Target: a DZANK-type domain-containing protein from Paenibacillus.

Target sequence: MSDKKKEKLVCVRCGFVTDDSDNYCIDCGAPLKNKCTKKASPLHGGCSKLNKPEAKYCAACGEKTTFHVWGLL

Starting nanobody (VHH), numbered sequentially like the target: QVQLQESGGGLVQAGGSLRLSCAASGRTDSINNYGWFRQAPGKEREFVAAIAWSSGNAYDADSVKGRFAISRDNAKNTVYLQMNSLKPEDTAVYYCAAQSRPATTLRESDYDYWGQGTQVTVSS

Co-folded model of the target and the binder:
């Protein structure tokens, strides 16, 4: 049993440290999580897999990752 | 490619102060973040403090907040850890570490380069 603390996130662009509940860096505006960018459509479900920070393409579906699209890689 | 050399460790009485230095050399232009970790005998290595190189954003672990301060000297490619109000439980080998690849956490697995460590011993 334990009350596990939230893990801190680090902005890959400016290094600002914040809580893991944020989606964007409040210091520089960059995304904090490297999610897949595949959007849902009437014919296919989307993908929101959280990928490794260094991933250029999603491990689940092959679409570009958020960090790739933002030029952070 | 990147070498980290710690210095400044030693023996100090409880309540005392030490300043650790970490000199970085090699291809340091890719380093985003430097950190200090420590490992006491029989324990897991734990995060102490980190500083983002370009912005100067610094973050200290709760266990040392208010007592330790990380800082940098850009011209010397050197990172410092000022340790004040030292306690016997601060006794550990202190390691300098650096992140050169995209990383979103301060876990030790996200640090690519490590120094050899410097011993800090705080006597009661």

All structures and binding outcomes here are computed from models of the two proteins together, rather than measured.

## Mutant 1

Problem: What happens when the starting nanobody takes N to S at position 33 in CDR1 and T to G at position 105 in CDR3?

Solution: The mutant ranks far worse and is dropped. In the parent, N33 grazes target V10 and T105 rests against target E7. Glycine removes a side chain and may loosen CDR3, but the mutant has no reliable modeled placement, so the cause is uncertain.

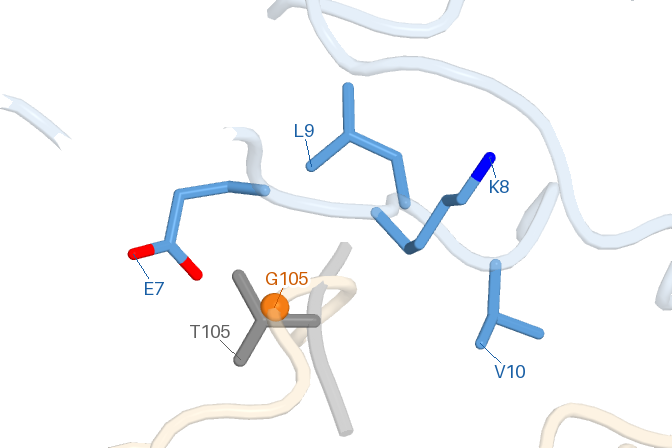
T to G at binder position 105 beside target E7, K8, L9 and V10, with the old side chain gray, the new orange and the target blue. These views use one predicted model apiece and draw its polar contacts as dashes; the description keeps to bonds found in a majority of the models.

## Mutant 2

Problem: How do two CDR3 substitutions fare, T to R at position 105 and R to L at position 107?

Solution: Predicted binding is essentially unchanged, and the parent stays. Leucine cannot keep the salt bridge from R107 to target E7, and R105 only brushes target E7, K8 and V10. Binder N57 also leaves target F16. The contacts do not explain why these losses cost so little.

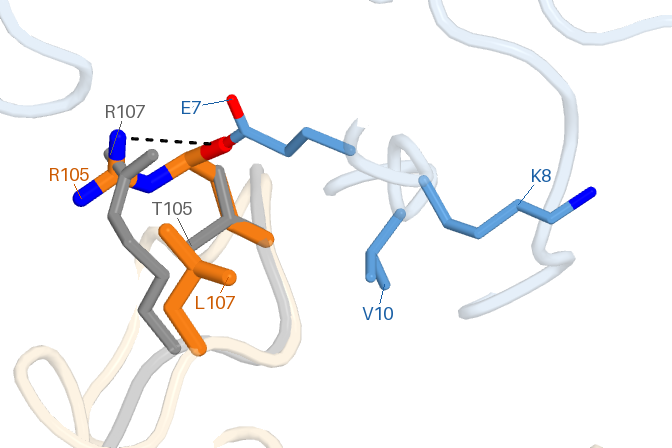
T to R at binder position 105 and R to L at 107, with target E7, K8 and V10.

## Mutant 3

Problem: What follows from Y to S at position 59 in CDR2, with L to P at position 106 in CDR3?

Solution: The result is a large predicted loss, and neither is kept. The parent's Y59 lies against target K8 and V17, while L106 covers target V10 and V17. Shrinking both plausibly uncovers this hydrophobic patch, though the mutant's binding position is too uncertain to tell.

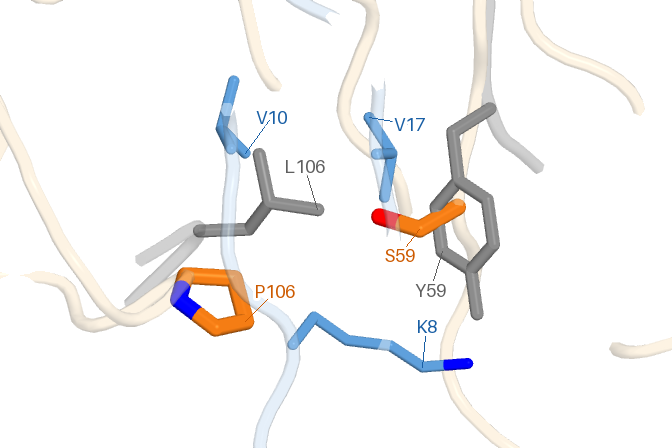
Y to S at binder position 59 and L to P at 106, with target K8, V10 and V17.

## Mutant 4

Problem: What is the effect of P to F at position 102 and L to V at position 106, both in CDR3?

Solution: This mutant is predicted to bind far more weakly and is set aside. In the parent, P102 nestles against target P53 and L73. Phenylalanine may alter the loop's shape, and valine may fall short of target V10 and V17, which leucine reaches. No dependable model of the complex emerges to test either idea.

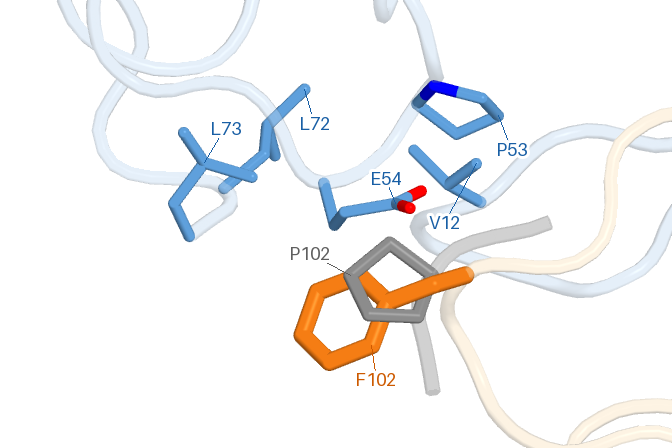
P to F at binder position 102, with target V12, P53, E54, L72 and L73.

## Mutant 5

Problem: How does the binder respond to N to K at position 32 in CDR1 and T to K at position 105?

Solution: Predicted binding is improved, and this mutant becomes the parent. Where T105 only leaned on target E7, K105 adds a salt bridge to it and reaches target L9. Position 32 has no lasting target contact before or after. That points toward the long, positive side chain at 105, although the substitutions are not tested separately.

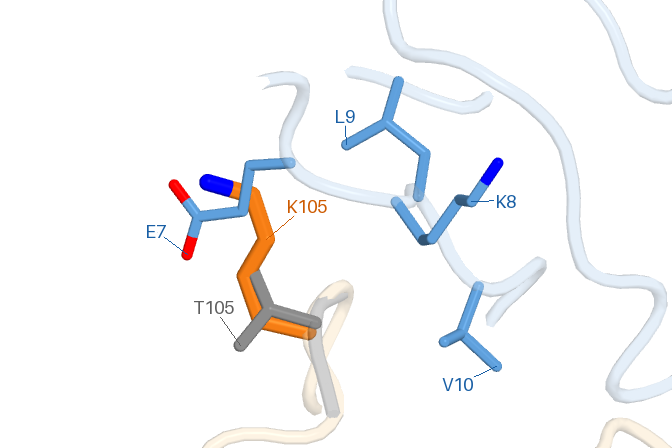
T to K at binder position 105, with target E7, K8, L9 and V10.

## Mutant 6

Problem: What comes of N to P at position 33, paired with N to R at position 57 in CDR2?

Solution: The mutant ranks worse, so the parent stands. P33 loses the light touch on target V10. R57 stays against target F16 and forms a salt bridge with target D27, while binder W53 and S54 meet target G15 and C14, respectively. However, the hydrogen bonds from binder positions 55 and 57 to the target C14 backbone disappear. Those losses or proline's constraint on CDR1 may outweigh the additions.

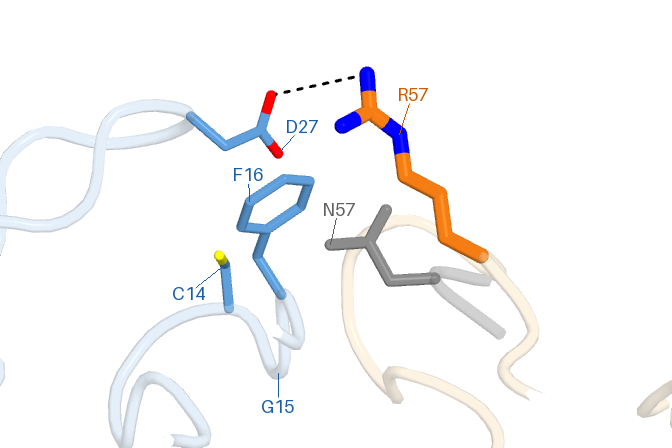
N to R at binder position 57, with target C14, G15, F16 and D27.

## Mutant 7

Problem: What do Y to W at position 59 and K to I at position 105 do together?

Solution: Predicted binding is sharply reduced, and both are discarded. Isoleucine cannot make the salt bridge from K105 to target E7, and tryptophan may be too bulky where Y59 meets target K8 and V17. Both explanations are tentative, since the mutant cannot be placed on the target with confidence.

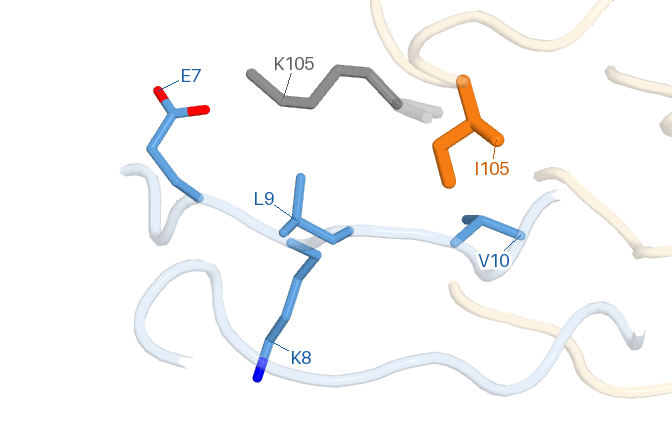
K to I at binder position 105, with target E7, K8, L9 and V10.

## Mutant 8

Problem: How does CDR2 take S to W at position 55 and N to S at position 57?

Solution: The pair gives a predicted loss and is not retained. The parent's S55 and N57 both hydrogen-bond to the backbone of target C14. W55 instead lies across target C14, D27 and C28, while the shorter S57 hardly reaches target F16. The added bulk apparently does not repay the lost bonds and packing.

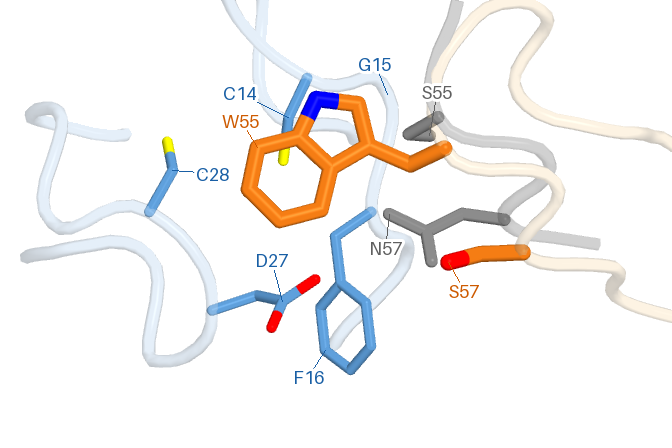
S to W at binder position 55 and N to S at 57, with target C14, G15, F16, D27 and C28.

## Mutant 9

Problem: What does S to A at position 55 do alone?

Solution: The mutant is predicted to bind more weakly, and serine stays. Lacking a hydroxyl, A55 loses the bond to the target C14 backbone and sits against target F16. The binder shifts: N57 moves its hydrogen bond from the backbone of target C14 to that of V17, and L106 meets target K8. The hydroxyl seems useful in this parent, though the shift complicates the reading.

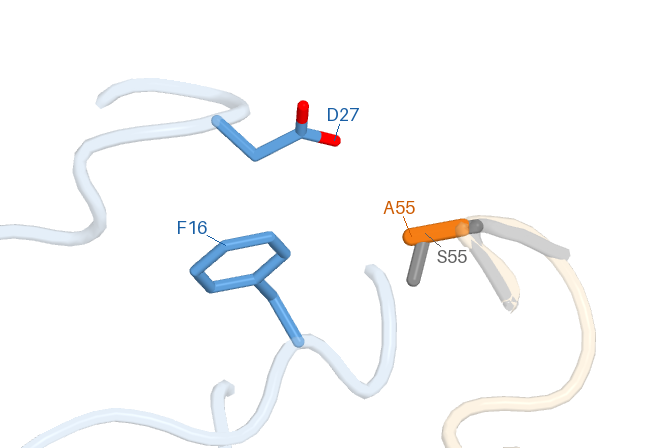
S to A at binder position 55, with the old binder overlaid on the new pose and target F16 and D27 drawn.

## Mutant 10

Problem: What is the outcome of Q to R at position 99 in CDR3?

Solution: It brings a predicted gain and is carried forward. Q99 has no persistent target contact, whereas the longer R99 reaches target V10. Binder N33 now settles against V10 too and hydrogen-bonds to the target G15 backbone, while N57 bonds to the target V17 backbone. Binder S55 and N57 give up their bonds to target C14, and K105 packs less against target E7 but keeps its salt bridge. Arginine probably helps by seating the binder more snugly around V10.

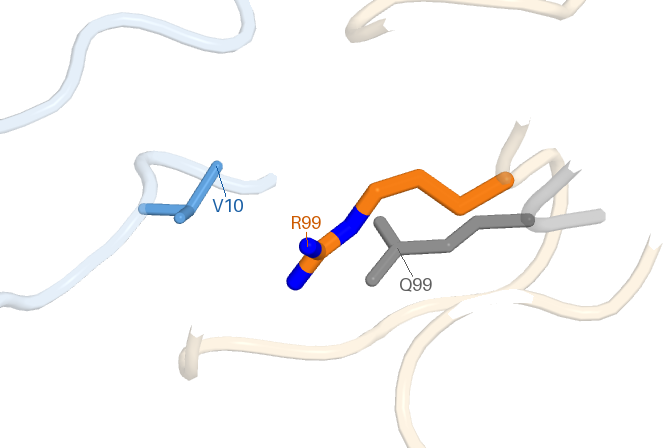
Q to R at binder position 99, with target V10.

## Mutant 11

Problem: How does the new parent fare with N to H at position 33 and Y to Q at position 59?

Solution: The mutant ranks much worse and is dropped. H33 loses the bond to target G15 and only skims target V10. Q59 keeps target V17 but, without the aromatic ring, loses target K8. Binder R99 leaves V10, L106 leaves K8, and CDR2 bonds to target C14 again rather than V17. Together the substitutions seem to undo the arrangement that came with R99.

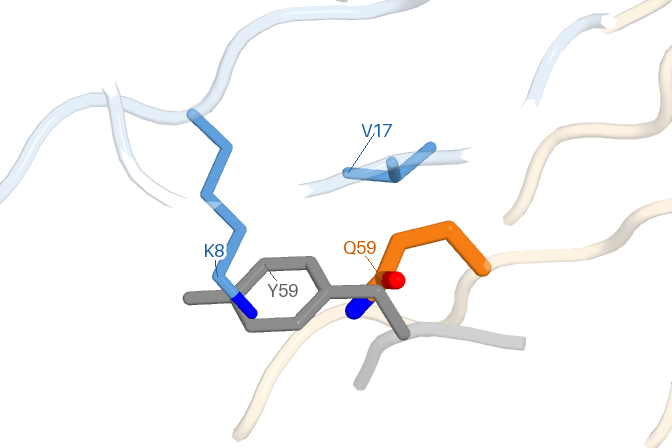
Y to Q at binder position 59, with target K8 and V17.

## Mutant 12

Problem: What results from P to F at position 102 with K to T at position 105?

Solution: Predicted binding is greatly reduced, leaving the parent in place. F102 keeps target P53 and L73, loses E54, and spreads onto V12, F67 and L72. T105 loses target L9 and the salt bridge to target E7, which binder R107 takes up. Binder N33 lets go of target V10 and G15, and CDR2 returns from target V17 to C14. The larger ring may disturb the overall fit, but the loss of lysine could also matter.

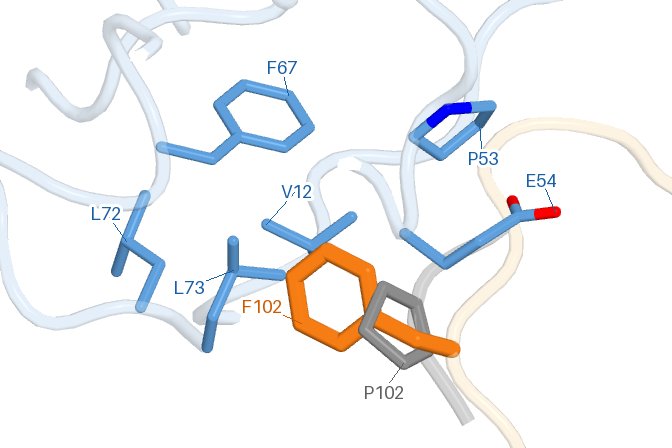
P to F at binder position 102, with target V12, P53, E54, F67, L72 and L73.

## Mutant 13

Problem: What about N to G at position 57 with S to D at position 100 in CDR3?

Solution: This mutant is predicted to bind more weakly and is not kept. G57 loses the hydrogen bond to the target V17 backbone and most contact with target F16. Binder A52 gains F16 and P102 gains target V12, apparently without compensating. Position 100 makes no stable contact either way, although its new charge could contribute.

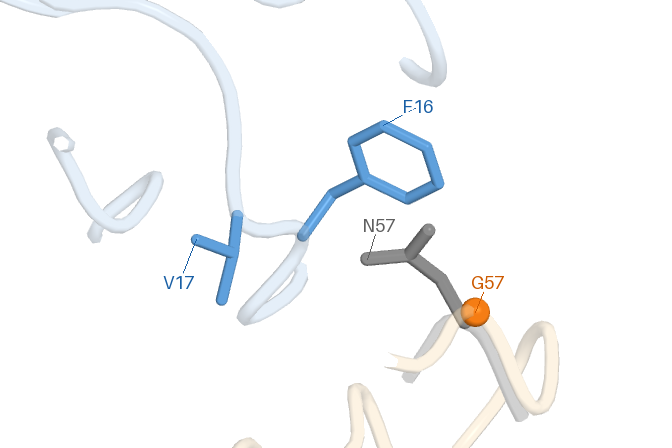
N to G at binder position 57, with target F16 and V17.

## Mutant 14

Problem: How do T to Y at position 104 and K to N at position 105 change the outcome?

Solution: The mutant is predicted to bind more tightly and becomes the parent. Y104 preserves threonine's backbone-to-backbone hydrogen bond with target V10 and its contacts with target P53 and F67. It also reaches target K33, N34 and L50 and hydrogen-bonds to the backbones of target N34 and N51, as suits a ring tipped with a hydroxyl. N105 trades lysine's salt bridge and target L9 contact for packing against target E7 and a bond to the target K8 backbone. Binder R107 now bridges to E7. Tyrosine's reach is a plausible cause, but neither substitution is isolated.

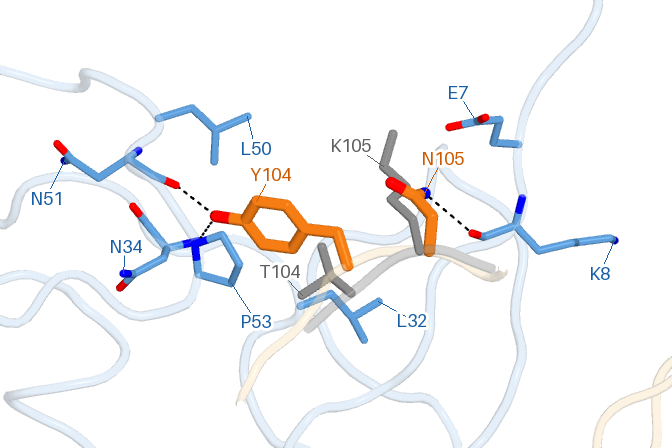
T to Y at binder position 104 and K to N at 105, with target E7, K8, L32, N34, L50, N51 and P53.

## Mutant 15

Problem: What happens in CDR2 with S to R at position 54 and N to R at position 57?

Solution: The mutant ranks about level with the parent, which stays. R54 loses serine's faint contact with target C14. R57 remains against target F16 and exchanges the bond to the target V17 backbone for a salt bridge with target D27. Binder K32 also meets target R13. These changes appear to balance.

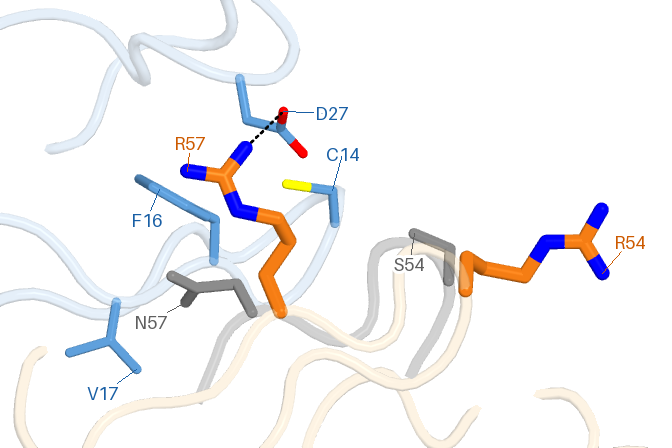
S to R at binder position 54 and N to R at 57, with target C14, F16, V17 and D27.

## Mutant 16

Problem: What does N to R at position 57 do by itself?

Solution: Predicted binding is again about the same, and asparagine stays. R57 keeps target F16 and makes the same trade of target V17 for D27. The salt bridge seems worth about as much as the hydrogen bond, and comparison with mutant 15 suggests that R54 matters little.

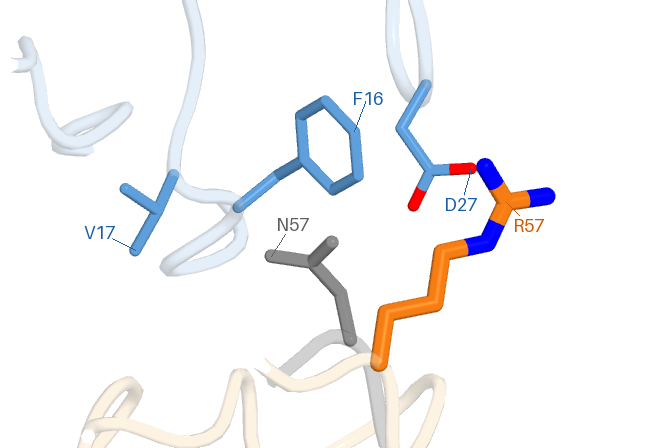
N to R at binder position 57, with target F16, V17 and D27.

## What the target wants

Mutant 14 is the best design overall, ranking far better than the start with a confidently modeled interface. It carries N to K at position 32, Q to R at 99, T to Y at 104 and T to N at 105.

Final sequence: QVQLQESGGGLVQAGGSLRLSCAASGRTDSIKNYGWFRQAPGKEREFVAAIAWSSGNAYDADSVKGRFAISRDNAKNTVYLQMNSLKPEDTAVYYCAARSRPAYNLRESDYDYWGQGTQVTVSS

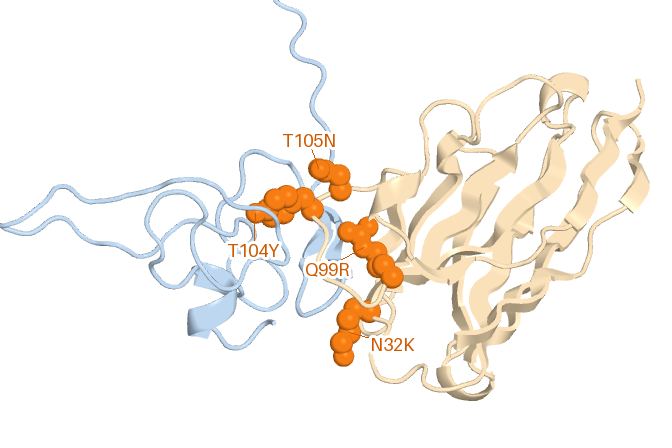
The final complex, with the target pale blue, the binder pale orange and the side chains that differ from the start as orange spheres.

The predictions favor covering target V10 and V17, in the strands, with binder N33, Y59, R99 and L106. That means a long side chain at 99, the only gain traced to a single substitution, an aromatic ring at 59 and a hydrophobic leucine at 106. In the surrounding CDR3, they favor compact P102 against target P53 and L73, and tyrosine at 104 to combine broad packing with hydrogen bonds.

Polar binder side chains suit the target's available backbone: N33 at G15, N57 at V17 and N105 at K8. Position 57 also accepts arginine, and both residues are long enough to rest on target F16. Target E7 pairs with a positive charge from binder position 105 or 107, though mutant 2 holds its rank without that salt bridge.

The predictions argue against alanine at binder position 55, at least before R99 is present. They also disfavor replacing N33, Y59 or L106, shortening N57, and putting phenylalanine at 102 or tryptophan at 55, although these warnings all come from paired substitutions.